Tuning a nanobody against a DUF4440 domain protein

The surface this nanobody comes to cover is a stretch of helix near the start of the target chain, together with a short loop and the neighbouring strand. It is a mixed patch, with phenylalanine, methionine and aliphatic side chains set among polar groups that can form hydrogen bonds. The target is a DUF4440 domain-containing protein from Bacteroidota.

Target sequence: MKFLHLLLILSSLISACSDSNTTAESAIFAAMQKQETAWNAGDIHTFMETYWHHDSLLFVGGVGPVYGWQNTLDRYLKTYPDTVAMGKLKFNIIQVNRLSSNHYFVLGNWQLTRAIGNASGHFTLLFEKIDNKWLIVADHSS

Starting nanobody (VHH): QVQLQESGGGLVQAGGSLRLSCAASGSIFPIDYGGWYRQAPGKQREFVAISTSSLEYYAGSVKGRFTISRDNAKNTVYLQMNSLEPEDTAVYYCNVNIAGTQYWGQGTQVTVSA

Backbone model:
């Protein structure tokens, strides 16, 4: 029992040390690339996978705050009902700040190229590491 | 097994340039995204630059001086470092993702003398 308990503790420490060498910046940029790819394929449901699937998710857009993952999805579907409205998305990341081991702040620009007229704006994101995944927990987009 | 070959480090005077390379071997899959981190003596490892299929981003301290690039045919990530400063002295580590797995290089010393 003591030997097995010690092996489990050592295994957890080794695994945690190995996982701590996986960098948050790389994971956050991979998550944002997934969002661009999903949007440009017309797939808002996959785009939403980078958001925290929880009732406490905060999304703030032009008409004010929206709380919860489902309400955020519904707002995206209403605002972008088809691929003509969605256009082609490009992010430009302006600033990435480490706030803690589990929280990052991201400032960026979004651009939509659309036949019906281009659009652009800025976003700030709070990323949190939840169950070993980096997820958007707060998004303020203008 | 995937192996990373890092090269291009060394000693350079302030204002000089170096180009780091990180070549992946032992995989038939391409690098999905790759980047560079660095660790100065007595400091925590810090982010330098990353290139994905659609995004590039640089730490503020190197923006405008460093350029990340990739050669997909050679499965290689590069870091062109210009206008080097003594504060850029560190061990530089390549970090790549291949088929969902993260890999780290062994590190390349860069020393910038005043």
């Amino acid at each position: 029992m003591k030997f097995l308990h010690l092996l489990l503790i050592l295994s957890s420490l080794i695994s945690a040390c190995s996982d701590s060498n996986t960098t948050a910046e790389s994971a956050i940029f991979a998550a944002m690339q997934k969002q661009e790819t999903a949007w440009n394929a017309g797939d808002i449901h996959t785009f939403m996978e980078t958001y925290w699937h929880h009732d406490s998710l905060l999304f703030v857009g032009g008409v004010g705050p929206v709380y919860g993952w489902q309400n955020t999805l519904d707002r995206y579907l209403k605002t972008y009902p088809d691929t003509v409205a969605m256009g082609k998305l490009k992010f430009n990341i302006i600033q990435v700040n480490r706030l803690s081991s589990n929280h990052y702040f991201v400032l960026g620009n979004w651009q939509l190229t659309r036949a019906i007229g281009n659009a652009s704006g800025h976003f700030t994101l709070l990323f949190e590491k939840i169950d070993n995944k980096w997820l958007i927990v707060a998004d303020h987009s203008s | 097994q995937v192996q990373l070959q890092e090269s291009g480090g060394g000693l350079v005077q302030a204002g000089g340039s170096l180009r780091l390379s990180c070549a992946a071997s032992g995989s038939i899959f391409p690098i999905d995204y790759g980047g560079w981190y660095r660790q100065a003596p007595g400091k925590q490892r810090e982010f330098v630059a990353i290139s994905t299929s659609s995004l590039e981003y640089y730490a503020g301290s190197v923006k405008g001086r460093f350029t990340i690039s990739r050669d997909n045919a050679k499965n290689t990530v590069y870091l062109q470092m210009n206008s080097l400063e003594p504060e850029d002295t560190a061990v530089y580590y390549c970090n790549v993702n291949i088929a969902g797995t993260q890999y780290w290089g062994q590190g390349t010393q860069v020393t910038v003398s005043a």

Nothing here has been assayed, and every structure and effect on binding is a model's prediction. Residues are numbered sequentially along each chain, not by an antibody scheme. Each variant is made from the best design so far, which I call the template, and compared with it. The first template is the starting nanobody, which the model cannot place on the target with confidence.

1. In silico, the affinity of the T52A, S54I variant declines relative to the template. Both mutations remove a hydroxyl from the binder's CDR2, leaving a methyl at one position and a branched hydrocarbon at the other. Lost hydrogen bonding is a possible cause, but neither design has a reliable pose to check that against. The template stays.

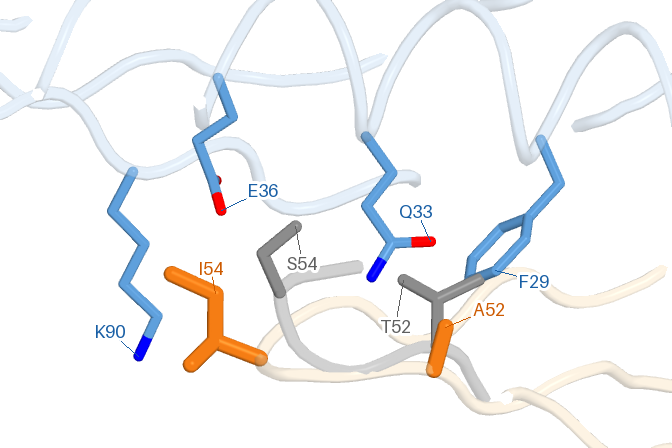
Binder mutations T52A and S54I with target Phe29, Gln33, Glu36 and Lys90, showing old side chains in gray, new ones in orange and target residues in blue. Dashes in these pictures mark polar contacts in a single prediction; the description keeps to bonds found in a majority of the models.

2. If the binder undergoes I50Y and T52Q, its complex with the target is predicted to form less readily. Both CDR2 side chains grow, one into an aromatic ring and the other into a longer amide. The placement remains uncertain, so contacts cannot explain the decline, and neither mutation is kept.

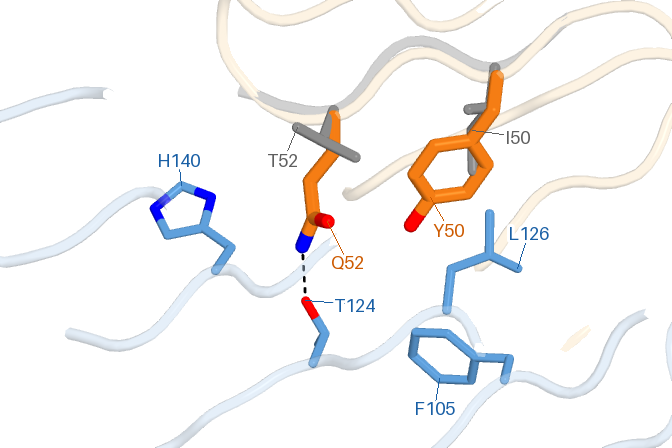
Binder mutations I50Y and T52Q with target Phe105, Thr124, Leu126 and His140.

3. Against the target, the S53L, S54K, N95Q form is computed to perform worse than the template. Two small CDR2 serines give way to a hydrophobic and a positively charged residue, while a CDR3 amide lengthens by one carbon. With three changes and still no trustworthy pose, the cause stays open. The starting sequence remains the template.

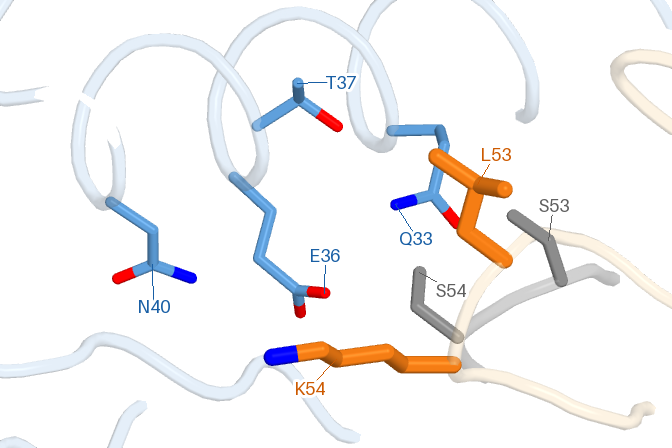
Binder mutations S53L and S54K with target Gln33, Glu36, Thr37 and Asn40.

4. After I28T and Y33M, both in CDR1, the binder shows a large predicted gain in affinity over the template. A defined complex now appears, in which binder Met33 rests against Ser26, Phe29 and Ala30 of the target helix, while binder Thr28 makes no lasting contact. A flexible methionine may fit this part of the helix better than a broad, rigid tyrosine. That makes Y33M the likelier contributor, though the two mutations are not tested apart. Both go into the new template.

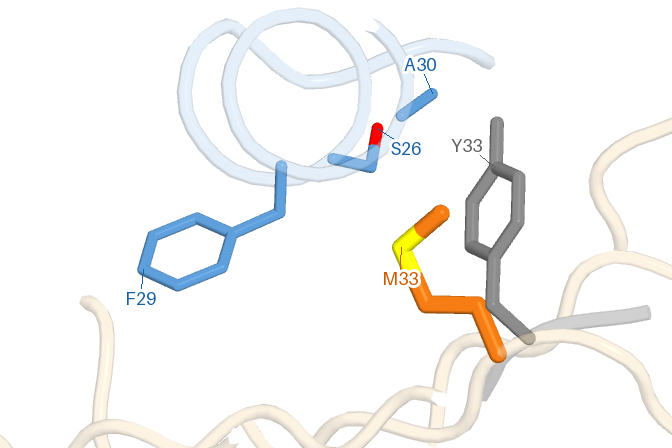
Binder mutation Y33M with target Ser26, Phe29 and Ala30.

5. Against the template, the T52P, S54N, Y57Q variant loses heavily on predicted affinity. All three CDR2 positions have jobs in the template. Binder Thr52 touches and hydrogen bonds to target Gln33, and binder Ser54 bonds to target Glu36. Binder Tyr57 lies against target Phe29, Gln95 and Val96 and bonds to the backbone of that valine. The variant has no dependable pose, perhaps because proline constrains the loop, asparagine shifts the bonding geometry or glutamine lacks the ring's surface. It is dropped.

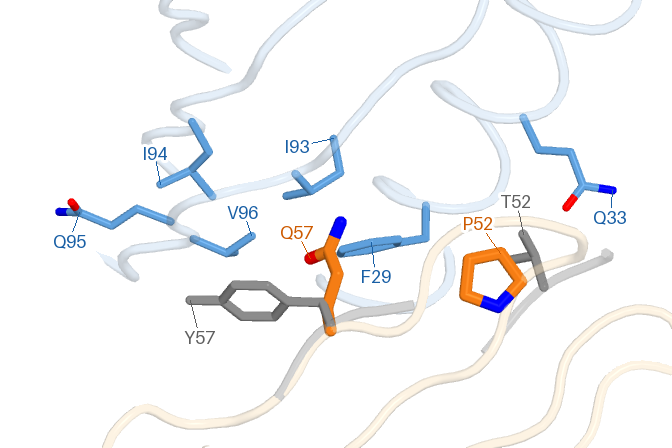
Binder mutations T52P and Y57Q with target Phe29, Gln33 and Ile93 through Val96.

6. In silico, the affinity of the D32E, Q102S variant improves over the template. Binder position 32, in CDR1, has no stable contact with either acid in place. In CDR3, Gln102 only leans on target Thr22, whereas Ser102 sits against both Asn21 and Thr22 of the target, bonding to Asn21 through its own backbone and also to the backbone of Asn21. A shorter side chain plausibly lets the chains approach more closely. Meanwhile binder Ser54 gains a hydrogen bond to target Gln33, and binder Ser53 loses its backbone bond to that residue. The contacts point toward Q102S without isolating it, and both mutations carry forward.

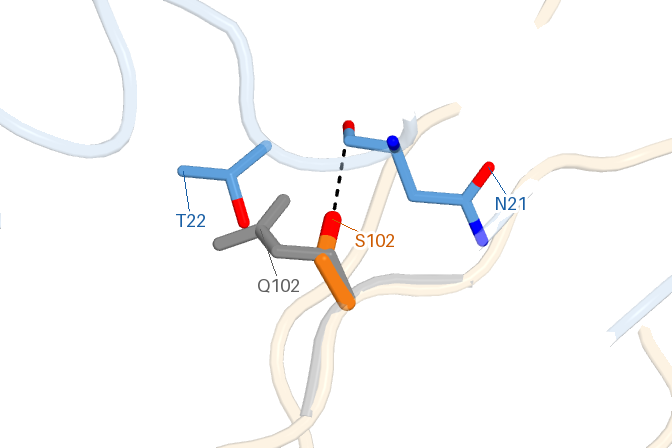
Binder mutation Q102S with target Asn21 and Thr22.

7. If the binder undergoes I50L, the complex is expected to form far less readily. In the template, Ile50 of CDR2 nestles against target Glu25, Ser26 and Phe29, and with leucine the model no longer settles on a pose. The two residues have the same atoms, but isoleucine branches one carbon nearer the backbone. I infer that this spot on the helix demands a particular shape as well as hydrophobicity. Ile50 stays.

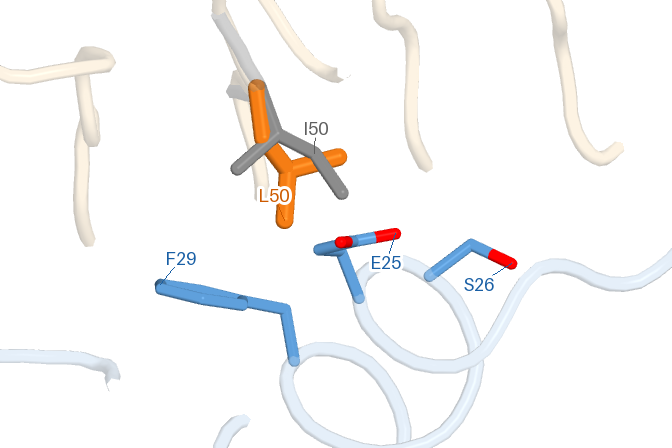
Binder mutation I50L with target Glu25, Ser26 and Phe29.

8. Against the target, the N95L form performs far worse than the template in the model. Binder Asn95, in CDR3, hydrogen bonds to the backbone of target Asn21. Leucine is similar in size but its side chain cannot make that bond, and the variant's placement becomes uncertain. Covering a polar backbone group without giving it a partner is costly, which may be the trouble here. The mutation is discarded.

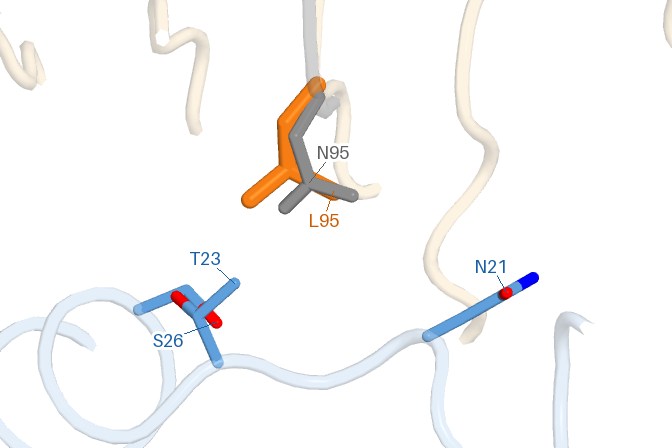
Binder mutation N95L with target Asn21, Thr23 and Ser26.

9. After I50R and S54R, the binder shows a large loss in predicted affinity relative to the template. Binder Ile50 gives up its fit against target Glu25, Ser26 and Phe29. Binder Ser54 gives up a network in which its backbone bonds to target Gln33 and Lys90 and its hydroxyl to target Gln33 and Glu36. Arginine might look attractive near those glutamates, but no convincing pose results, suggesting that it is too bulky for one or both sites. The template is unchanged.

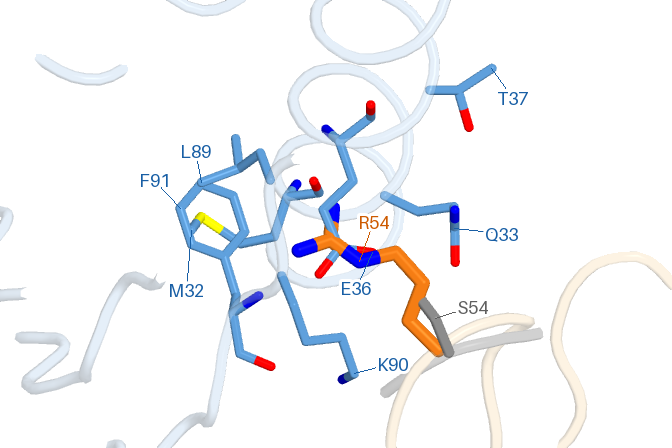
Binder mutation S54R with target residues including Met32, Gln33, Glu36 and Lys90.

10. Against the template, the T52L, T101I variant loses by a wide margin on computed affinity. Binder Thr52 hydrogen bonds to target Gln33 in the template, while Thr101 in CDR3 has no persistent contact. The variant cannot be placed reliably. Losing the hydroxyl at position 52 is the more obvious explanation, although an effect of Ile101 on the shape of CDR3 cannot be excluded. Neither mutation is kept.

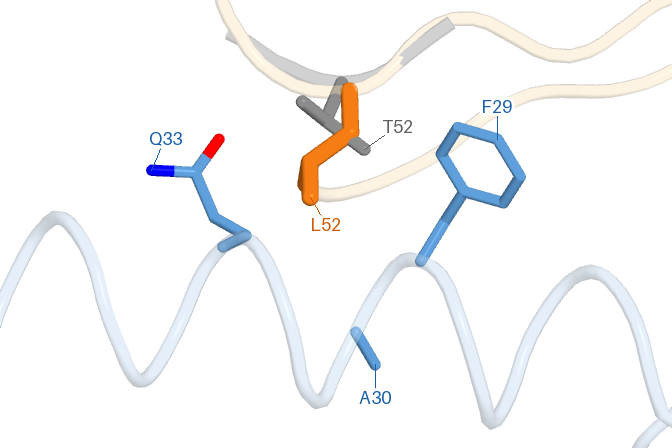
Binder mutation T52L with target Phe29, Ala30 and Gln33.

11. In silico, the E56Y variant's affinity improves over the template. Glu56 in CDR2 has no steady partner on the target, and the tyrosine only grazes target Phe29, so direct contact explains little. Its neighbours do change: binder Thr52 now meets target Phe29, and binder Leu55 meets target Gln33. The tyrosine may help seat the loop, or removing a negative charge may help beside a helix that carries glutamates. This variant becomes the template.

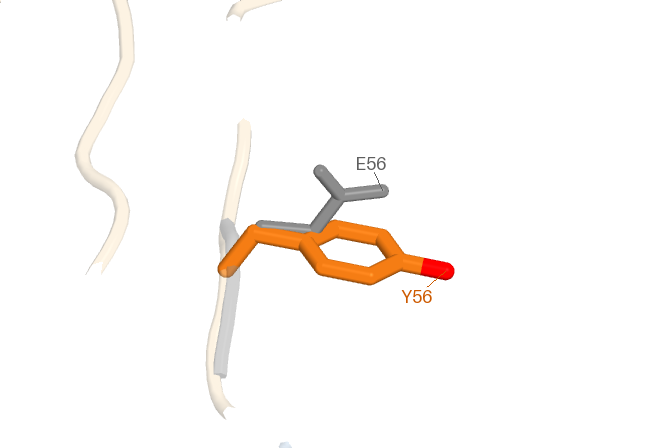
Binder mutation E56Y, with no target residue near enough to be drawn.

12. If the binder undergoes Y57N, its complex is predicted to form much less readily. Binder Tyr57 spans the target's helix and strand, touching Phe29 on one and Gln95 and Val96 on the other, with a hydrogen bond to the Val96 backbone. Asparagine leaves the pose unresolved, probably because it has neither the reach nor the flat surface to bridge them. This single mutation shows that the position matters by itself, which variant 5 could not. Tyr57 stays.

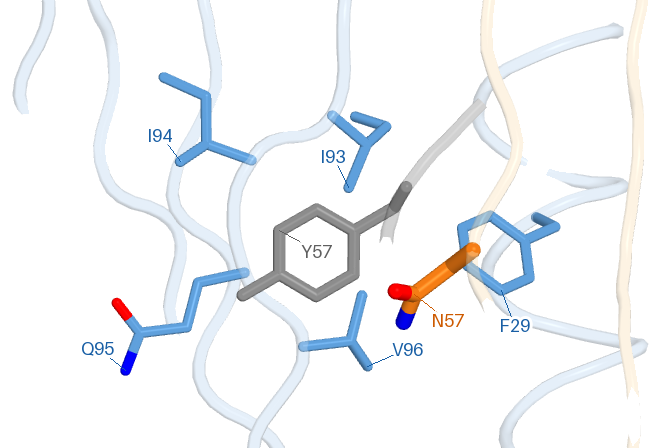
Binder mutation Y57N with target Phe29 and Ile93 through Val96.

13. Against the target, the S53K, S54T form is modelled to perform far worse than the template. In the current template, binder Ser53 bonds to target Gln33 through both backbone and side chain, and binder Ser54 keeps its network with target Gln33, Glu36 and Lys90. The variant has no well-defined pose. Threonine retains a hydroxyl, but its extra methyl, or the long lysine next door, may crowd this closely bonded turn. Both mutations are dropped.

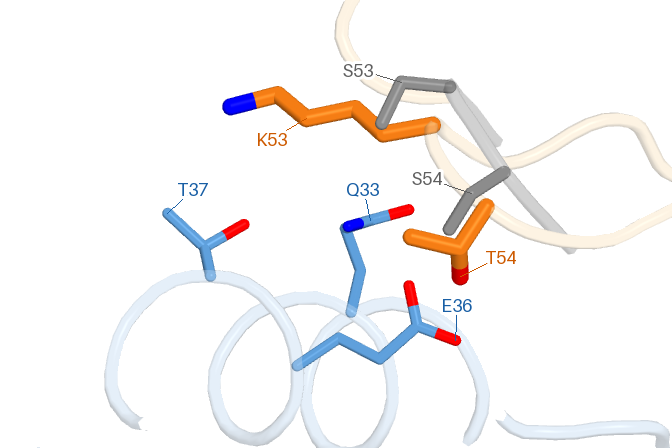
Binder mutations S53K and S54T with target Gln33, Glu36 and Thr37.

14. After I50L, L55I and Y57W, the binder shows a steep loss in expected affinity. These conservative-looking swaps alter three CDR2 residues that all contact target Phe29, with binder Leu55 also reaching target Met32, Gln33 and Phe91. The model again finds no firm placement. Since I50L alone is very damaging in variant 7, this result says little about the other two mutations. The template stands.

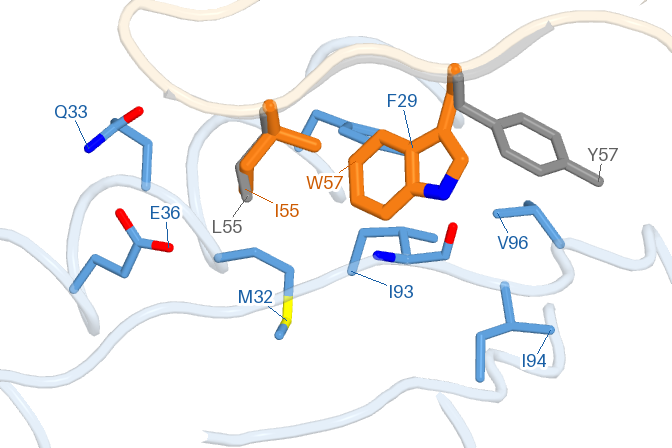
Binder mutations L55I and Y57W with target residues including Phe29, Met32, Gln33 and Val96.

15. Against the template, the F29S, M33V, S53D variant wins on predicted affinity. The binder's own Phe29, in CDR1, has no stable target contact, and neither does its replacement. Binder Val33 keeps the methionine's contacts with target Ser26 and Ala30 but no longer reaches target Phe29. Binder Asp53 keeps the backbone bond to target Gln33 and loses the side-chain one. Elsewhere, binder Tyr57 picks up target Ile93, and binder Ser102 trades its bond to the backbone of target Asn21 for one to target Thr22. The mutated residues' own contacts do not explain the gain, which may reflect a small reseating of the binder. All three mutations are kept.

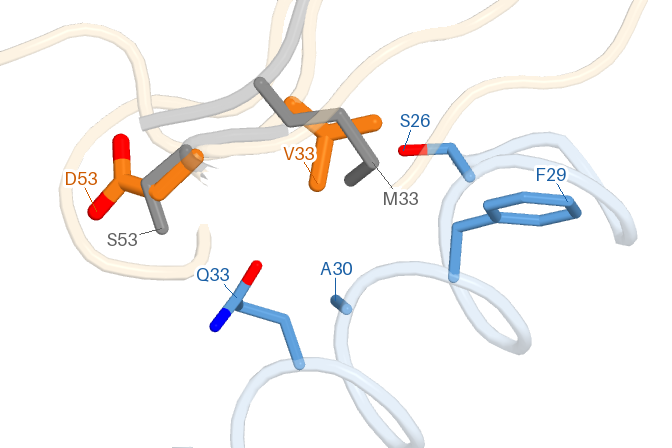
Binder mutations M33V and S53D with target Ser26, Phe29, Ala30 and Gln33.

The best design overall is variant 15: QVQLQESGGGLVQAGGSLRLSCAASGSTSPIEVGGWYRQAPGKQREFVAISTDSLYYYAGSVKGRFTISRDNAKNTVYLQMNSLEPEDTAVYYCNVNIAGTSYWGQGTQVTVSA

It differs from the start by I28T, F29S, D32E, Y33V, S53D, E56Y and Q102S. Its interface is modelled with confidence, and it is predicted to bind far better than the starting nanobody.

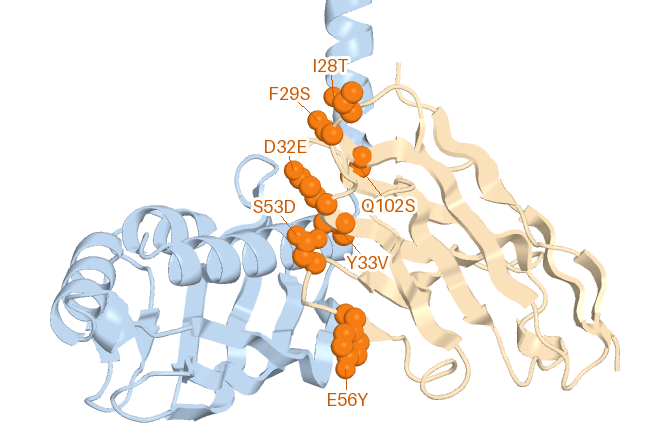
The final complex, with the target in pale blue, the binder in pale orange and side chains that differ from the start as orange spheres.

So what does this target want? The predictions favor a CDR2 that gathers shape-matched hydrophobic residues around target Phe29: isoleucine at binder position 50, leucine at 55, and a tyrosine at 57 that reaches the strand. Beside them they favor small hydroxyl residues, with binder Thr52 bonding to target Gln33 and binder Ser54 to target Gln33, Glu36 and Lys90. Single mutations support Ile50 and Tyr57, while the case for positions 52, 54 and 55 rests on contacts and combined changes.

Around target Asn21 and Thr22, the predictions favor compact polar residues, namely binder Asn95 and Ser102. The binder's framework aromatics Tyr37, Phe47 and Trp104 between them cover target Asn21, Thr23 and Glu25, though they are never varied. Methionine or valine at binder position 33 appears to suit the helix, position 53 accepts serine or aspartate, and tyrosine is favored over glutamate at 56. The changes to avoid, on these predictions, are reshaping Ile50, replacing the Tyr57 ring with an amide, making position 95 hydrophobic, and adding bulk or removing the hydroxyl at 52 and 54.